# Substitutions in an antibody Fv designed against a FeoA-like protein

The target is a ferrous iron transporter FeoA-like domain-containing protein from Planctomycetales.

Target sequence: MVTQSRHFADLPPANPVLLTDVSAGVMARVTEIAGHCEDALRLKALGVCSGRTVQVAAAGDPLIVRVAGARVGVSARLAQQVSVVPQLAPPAAAR

Starting Fv, with heavy chain (HC) and light chain (LC) each numbered sequentially: VH: QVQLKQSGPGLVQPSQSLSITCTVSGFSLSGSRVHWVRQSPGKGLEWLGVIFDDGTATYNTPFTSRLSINKDNSKSQVFFKMNSLQSNDTAIYYCARTSLYAPLELDYWGQGTLVTVSA VL: DILLTQSPVILSVSPGERVSFSCRASQSVYNYLHWYQQRTNGSPRLLIKYATTLVDGIPSRFSGSGSGTDFTLSINSVESEDIADYYCQQTMSRIKTFGAGTKLELK

Predicted complex (target, then binder):
């Protein structure tokens, strides 16, 4: 069945970026984790896996990422393995 | 009311250092972020860096080797220091904060500090 | 870096006219695009956040539209106090960038 995946993949043209290149405060969805199995397992243990929504909370090394309600530190080396697609900021935050 | 007040204007000789203090009131530095932006005839508005609520700072790529941003939460002060100034660093320098609830837009700005680097 | 191209460089209009300011991004910035006003000798003033959201205290004659790469700031009836420079800023990227600005002047 292909119907549901189109809502997450197709809205903006595909411009995945590295997690390290996104502003602190931007919401983004993880699309791909590159590199070795060990790095993917470390990222998954932190909650960073394909399909997950993350927010960069603070830039640097480590990168502080908000995921599943928790703030976690991701080394800059590991964060460079993570491709994301930014999401639209919600208009209700404006008030 | 939210306010950012900057230390006064400066004349700087080439290769010297620039220091600006941004004193804030009406909000807490421990729960907010302060950005630095400069404005020059050559490059317009240019983002320089940010200091986060936890005291870590990040900088725009051309400035990583010569820019340092620090703060003292108890004094409500953010300190901007840039080394090795040249004439093309002549600009108005601003501190500005992000909203406490939306950390991307710069909702309050300091009055600006004119910095002139002699030719 | 993401380039923001503002056009035109100068807008000359009569009071009461509608005016539109264009900002085009070199790649999608989604809705992470903000508009600022700067009067002569003043600091920038936030007008519109997240492309379309009017900031509290800004007159309702200001509006913003667009997403992705093409953005518009509009004033539906220009007043003399609106004489200023107008800048767009993107905050999608870790490295924030501004457009070069559009100057609004009255004829």
């Amino acid at each position: 069945m292909v119907t549901q995946s189109r809502h997450f993949a197709d809205l903006p043209p595909a411009n995945p970026v590295l997690l390290t290149d996104v502003s602190a405060g931007v919401m983004a969805r993880v699309t791909e984790i590159a590199g070795h199995c060990e790095d993917a397992l470390r990222l998954k243990a932190l909650g960073v896996c394909s399909g997950r929504t993350v927010q960069v909370a603070a830039a640097g090394d480590p990168l502080i990422v908000r995921v599943a309600g928790a703030r976690v530190g991701v080394s800059a080396r590991l964060a460079q393995q993570v491709s994301v697609v930014p999401q639209l900021a919600p208009p209700a935050a404006a008030r | 009311q939210v306010q950012l007040k900057q230390s006064g204007p400066g004349l700087v000789q080439p290769s010297q250092s620039l220091s600006i203090t941004c004193t804030v009131s009406g909000f807490s530095l421990s729960g907010s972020r302060v950005h630095w932006v400069r404005q020059s005839p050559g490059k317009g508005l240019e983002w320089l860096g940010v200091i986060f609520d936890d005291g870590t700072a990040t900088y725009n790529t051309p400035f990583t080797s010569r820019l340092s941003i620090n703060k003292d939460n108890s004094k409500s002060q953010v300190f901007f220091k840039m080394n090795s100034l040249q004439s093309n660093d002549t600009a108005i320098y601003y501190c500005a904060r992000t909203s406490l609830y939306a950390p991307l837009e710069l909702d309050y700005w300091g009055q600006g500090t004119l910095v002139t680097v002699s030719a | 870096d993401i380039l923001l191209t503002q056009s035109p460089v100068i807008l000359s209009v009569s009071p009461g006219e509608r005016v539109s300011f264009s900002c085009r991004a070199s790649q999608s910035v989604y809705n992470y695009l903000h508009w600022y006003q700067q009067r002569t000798n003043g600091s920038p003033r936030l007008l519109i956040k997240y492309a379309t959201t009017l900031v509290d205290g800004i007159p309702s004659r200001f509006s913003g539209s667009g997403s992705g790469t093409d953005f518009t700031l509009s004033i539906n009836s220009v007043e003399s106090e609106d004489i200023a420079d107008y800048y767009c800023q993107q905050t999608m990227s870790r490295i924030k960038t501004f457009g070069a600005g559009t100057k609004l002047e009255l004829k």

All structures and binding outcomes here are computed predictions, not measurements.

## LC T to Y at position 91

The variant with T to Y at LC position 91 is predicted to lose affinity. In the starting design, this CDR-L3 residue hydrogen-bonds through its backbone to target S23. With tyrosine, the complex cannot be placed reliably. A large ring may crowd the loop's approach to S23, though the model is too uncertain to show this.

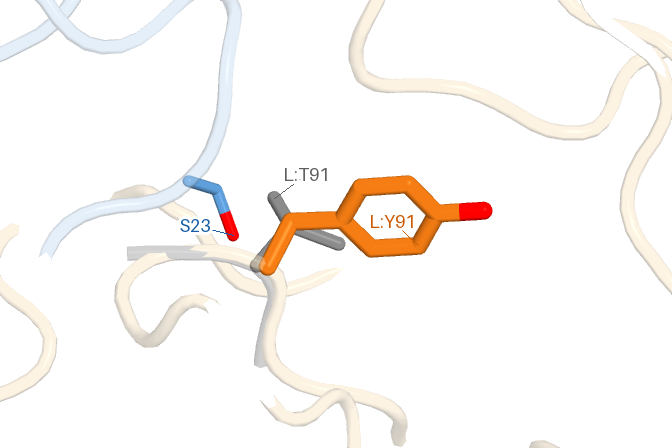
LC T to Y at position 91 near target S23, with the old side chain gray, the new one orange and target residues blue. Here and below, any dashes link polar atoms that lie close in one sampled model; some don't hold up in repeat predictions, and the text doesn't count them.

## LC Y to A at position 32

In silico, Y to A at LC position 32 should sharply lower affinity. LC Y32, in CDR-L1, rests against target V26, Q87 and A89 and hydrogen-bonds to the backbone of M27 and Q87. The alanine variant has no dependable binding orientation, probably because a methyl group cannot replace the ring's broad surface.

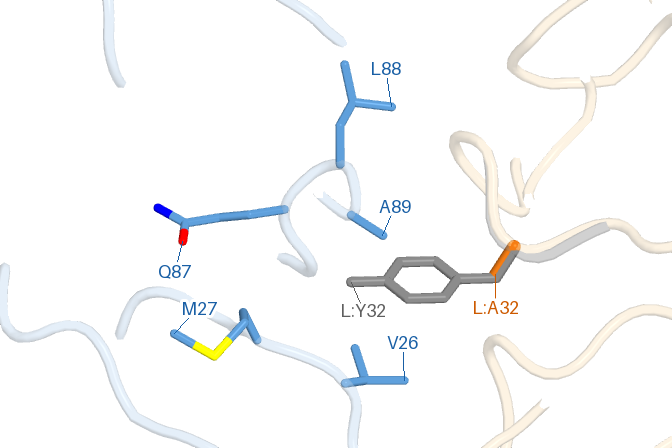
LC Y to A at position 32, laid onto the earlier pose, with target V26, M27 and Q87 to A89.

## LC Y to Q at position 30 and K to E at position 96

With Y to Q at LC position 30 and K to E at LC position 96, the variant should bind much less avidly than the starting design. LC Y30 covers the nonpolar target residues P12, V85, P86 and L88, while LC K96 hydrogen-bonds to target S23. The variant's placement is uncertain. Losing the ring or reversing the charge could each be costly, and their effects cannot be separated.

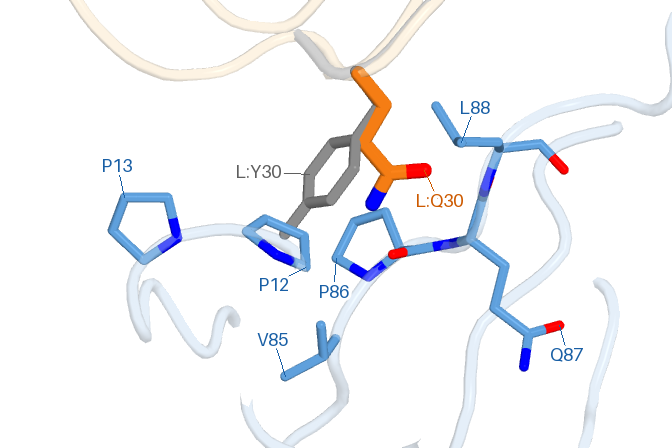
LC Y to Q at position 30, laid onto the earlier pose, with target P12, V85, P86 and L88.

## LC D to G at position 56

If you change D to G at LC position 56, predicted binding stays about the same. Neither residue makes lasting contact with the target from this spot in CDR-L2, which likely explains why the charge is dispensable. The starting design remains the current lead.

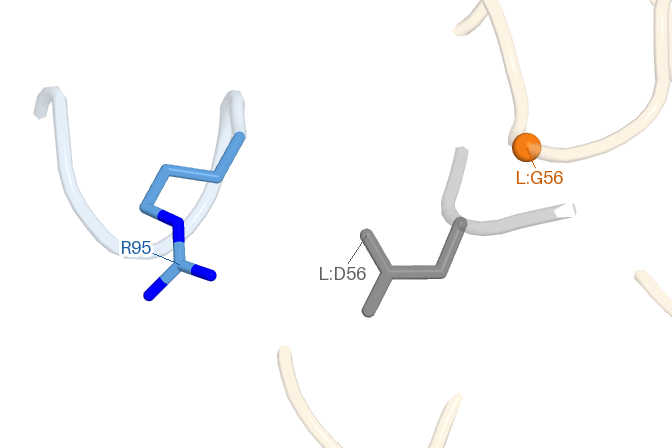
LC D to G at position 56, with target R95.

## HC T to N at position 58 and LC S to F at position 93

For T to N at HC position 58 together with S to F at LC position 93, the prediction is enhanced binding. HC position 58, in CDR-H2, only grazes target A59 with either residue. LC F93 keeps the serine's backbone hydrogen bond to target S23 and adds contact with V17 and D21. The added ring surface is a plausible contributor, but neither substitution is tested alone. Both carry forward into the current lead.

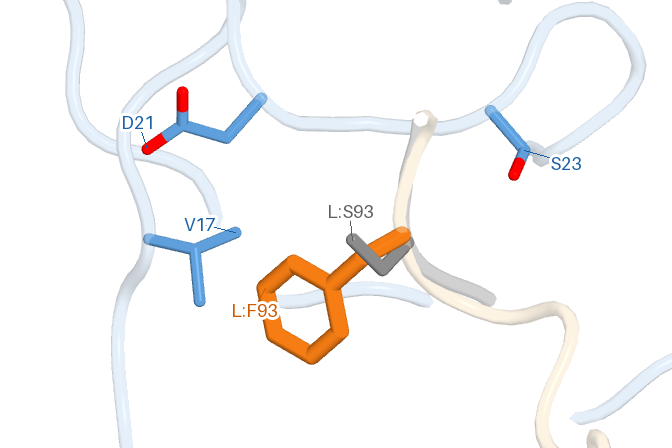
LC S to F at position 93, with target V17, D21 and S23.

## HC F to Y at position 52

It seems that F to Y at HC position 52 is strongly favorable to predicted binding. In the current lead, this CDR-H2 phenylalanine touches target A24. Tyrosine keeps that contact, extends to A58 and A59, and hydrogen-bonds to the A59 backbone. HC N58 also settles against target A59.

Alanines leave the nearby backbone accessible, so a ring tipped with a hydroxyl can plausibly cover their methyl groups and find a polar partner at once. This variant becomes the current lead.

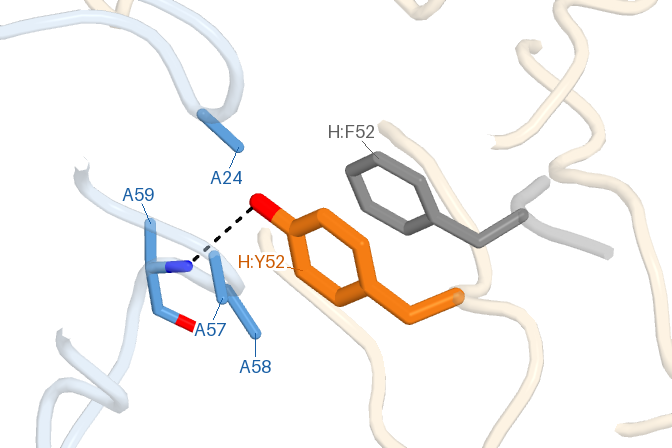
HC F to Y at position 52, with target A24 and A57 to A59.

## LC R to K at position 94

The variant with R to K at LC position 94 is expected to lose affinity. LC R94, in CDR-L3, makes a backbone-to-backbone hydrogen bond with target D21 and leans on A59. Lysine keeps both and adds interactions with T20, D21 and S23. Elsewhere, however, HC N58 loses target A59, and LC Y32 loses its contact with target L88 and its hydrogen bond to A89. Local gains may be outweighed by a shift across the interface, so arginine stays.

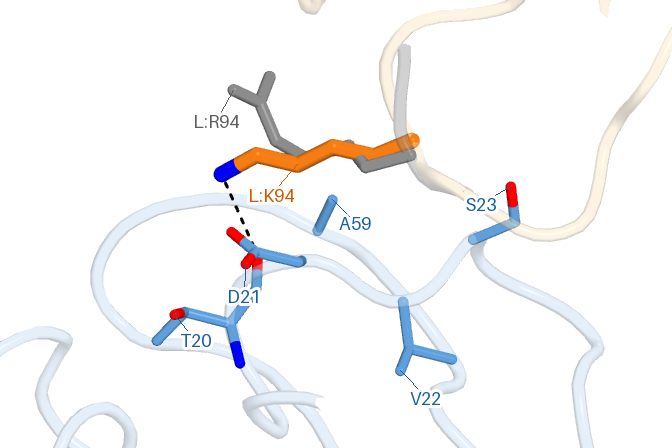
LC R to K at position 94, with target T20, D21, S23 and A59.

## LC T to H at position 91

In silico, T to H at LC position 91 should lower affinity. Histidine preserves the backbone hydrogen bond to target S23, and HC L104 gains contact with target G25, but nearby LC F93 loses its own bond to S23. Since tyrosine also fares poorly here, a compact side chain probably helps CDR-L3 hold its shape around this serine.

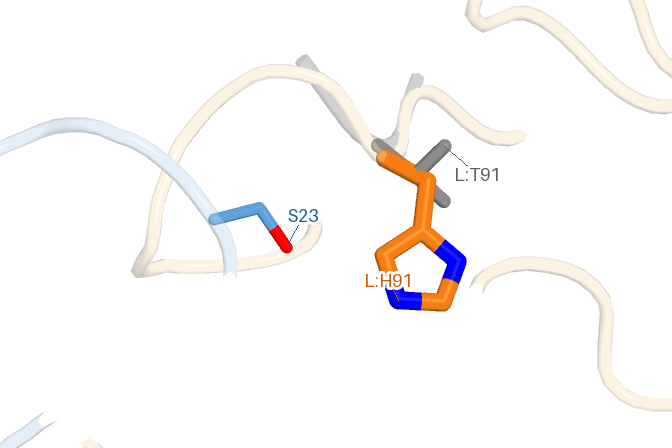
LC T to H at position 91, with target S23.

## HC Y to K at position 101

The variant with Y to K at HC position 101 should bind about as well as the current lead. Although this position lies in CDR-H3, often the center of an antibody interface, neither side chain engages the target consistently. The substitution is not kept.

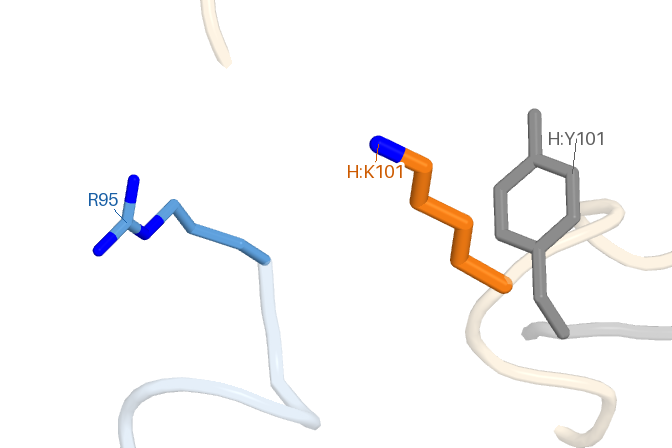
HC Y to K at position 101, with target R95.

## LC Y to S at position 50

If you change Y to S at LC position 50, predicted binding drops steeply. The CDR-L2 tyrosine lies against target A89. Serine makes no persistent contact, and the binder adopts a different pose. The ring may therefore help set the binding orientation, despite its modest footprint.

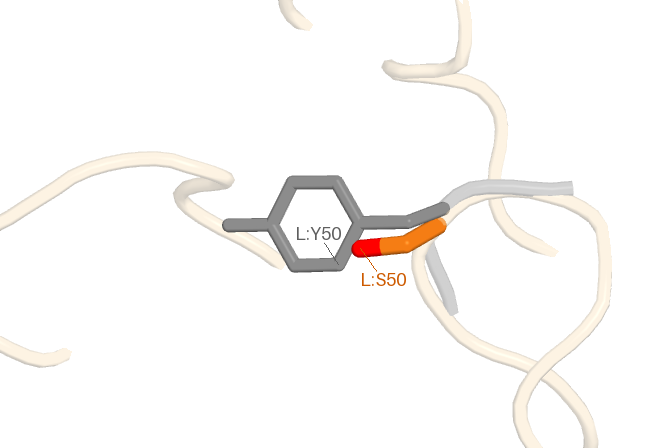
LC Y to S at position 50, with the old binder laid onto the new pose and no target residue close enough to draw.

## LC Y to A at position 30 and R to T at position 94

For Y to A at LC position 30 with R to T at LC position 94, the prediction is greatly reduced binding. Where LC Y30 covers target P86 and L88, alanine only brushes L88. LC T94 retains the backbone bond to target D21 and adds hydrogen bonds to the D21 and V22 backbone, but gives up A59. LC Y32 also loses target L88, while HC L104 gains G25. Lost nonpolar coverage could explain the decline, though neither substitution can be singled out.

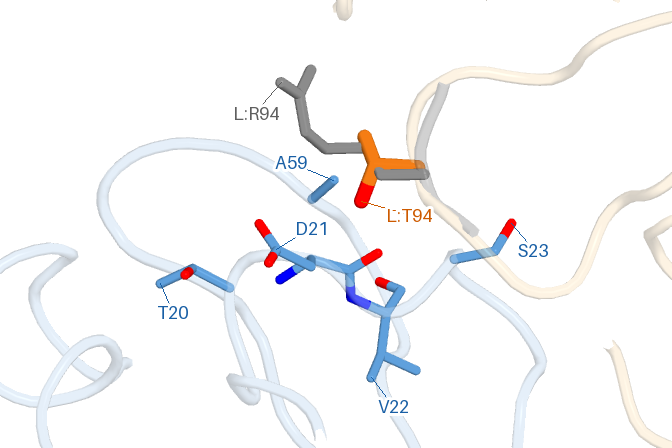
LC R to T at position 94, with target T20 to S23 and A59.

## HC R to F at position 33

It seems that R to F at HC position 33 is favorable to predicted binding. The CDR-H1 arginine hydrogen-bonds to the backbone of target A57, whereas phenylalanine sits against A24. HC L104 gains target V26 and LC M92 gains a backbone hydrogen bond to S23, while LC Y32 loses L88. Burying a charge is costly, so a neutral ring may suit this alanine-rich surface better even without the A57 bond. This variant becomes the current lead.

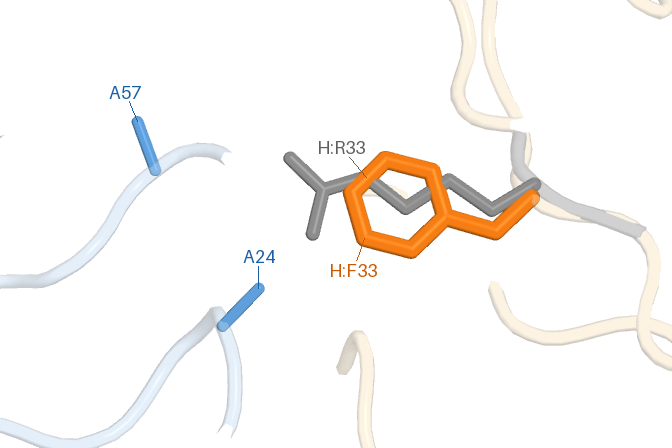
HC R to F at position 33, with target A24 and A57.

## LC R to Y at position 94

The variant with R to Y at LC position 94 is predicted to lose much of its affinity. Like arginine, tyrosine bonds backbone to backbone with target D21 and touches A59, and LC M92 even gains target V22. The contacts do not explain this large loss.

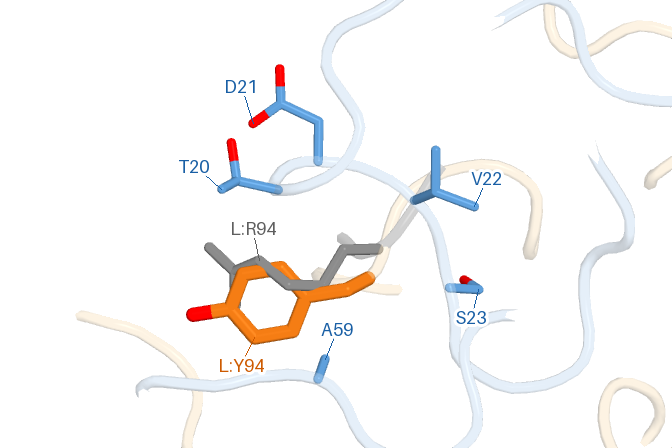
LC R to Y at position 94, with target T20 to S23 and A59.

## LC R to H at position 94

In silico, R to H at LC position 94 should lower affinity. Histidine keeps the backbone bond to target D21, lies against that residue and adds a backbone bond to S23. Both it and HC N58 lose contact with target A59. That loss cannot be the general explanation at this position, because lysine and tyrosine reach A59 and still fall short. Arginine's particular shape and spread-out charge may matter, and it remains in the current lead.

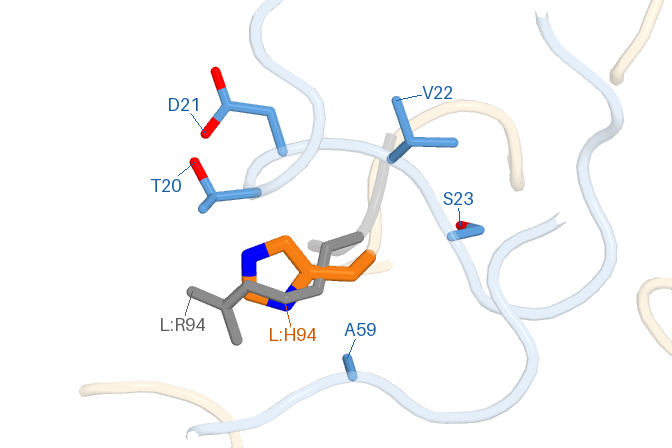
LC R to H at position 94, with target D21, S23 and A59.

## LC Y to F at position 32

The variant with Y to F at LC position 32 should bind more avidly than the current lead. Tyrosine contacts target V26 and A89 and hydrogen-bonds to the Q87 backbone. Phenylalanine keeps V26 and trades the others for P86. LC M92 gains target V22 but loses a backbone bond to S23, and LC N31 loses A89.

Taken with the alanine result, this suggests that the ring is what counts, and that without its hydroxyl it fits better between valine and proline. This variant becomes the current lead.

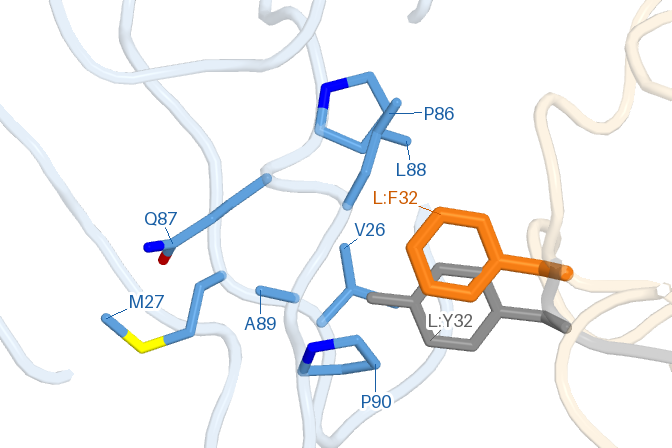
LC Y to F at position 32, with target V26, P86, Q87 and A89.

## HC Y to W at position 52

If you change Y to W at HC position 52, predicted binding goes down sharply. Tryptophan keeps target A24 but loses A58, A59 and the hydrogen bond to the A59 backbone. HC F33 also loses A24, although HC L104 gains G25. Both phenylalanine and tryptophan trail tyrosine here, which points to a well-placed hydroxyl mattering more than ring size.

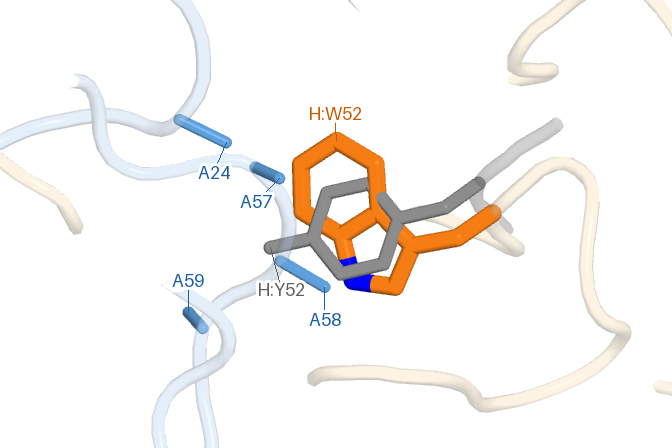
HC Y to W at position 52, with target A24 and A57 to A59.

## The resulting design

The best design overall carries HC F33, Y52 and N58 with LC F32 and F93. Its interface is modelled with confidence, and it is predicted to bind far better than the starting design.

Final sequence: VH: QVQLKQSGPGLVQPSQSLSITCTVSGFSLSGSFVHWVRQSPGKGLEWLGVIYDDGTANYNTPFTSRLSINKDNSKSQVFFKMNSLQSNDTAIYYCARTSLYAPLELDYWGQGTLVTVSA VL: DILLTQSPVILSVSPGERVSFSCRASQSVYNFLHWYQQRTNGSPRLLIKYATTLVDGIPSRFSGSGSGTDFTLSINSVESEDIADYYCQQTMFRIKTFGAGTKLELK

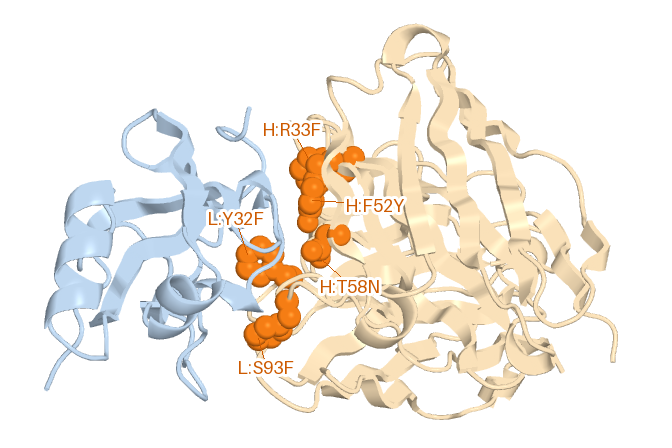
The whole final complex, with the target pale blue, the binder pale orange and side chains that differ from the start as orange spheres.

## What this target wants from a binder

The predictions favor aromatic rings over the target's nonpolar patches. Around target A24, A58 and A59, they favor phenylalanine at HC position 33 and tyrosine at HC position 52, whose hydroxyl can reach the backbone. Along target V26 and P86 to P90, they favor phenylalanine at LC position 32 and tyrosine at LC position 50. LC Y30 also appears worth keeping, though it is only ever replaced alongside another substitution.

Target D21 to S23 is held largely by backbone hydrogen bonds from CDR-L3. Here the predictions favor compact threonine at LC position 91 and arginine at LC position 94, while LC F93 and HC N58 are supported only as a pair. In the final model, LC K96 hydrogen-bonds to target S23 and HC D54 forms a salt bridge with target R71, but neither is tested alone. LC position 56 and HC position 101 appear tolerant.

The predictions argue against small side chains at LC positions 32 and 50, rings at LC position 91, tryptophan at HC position 52, and every replacement tried for LC R94, even those that add hydrogen bonds.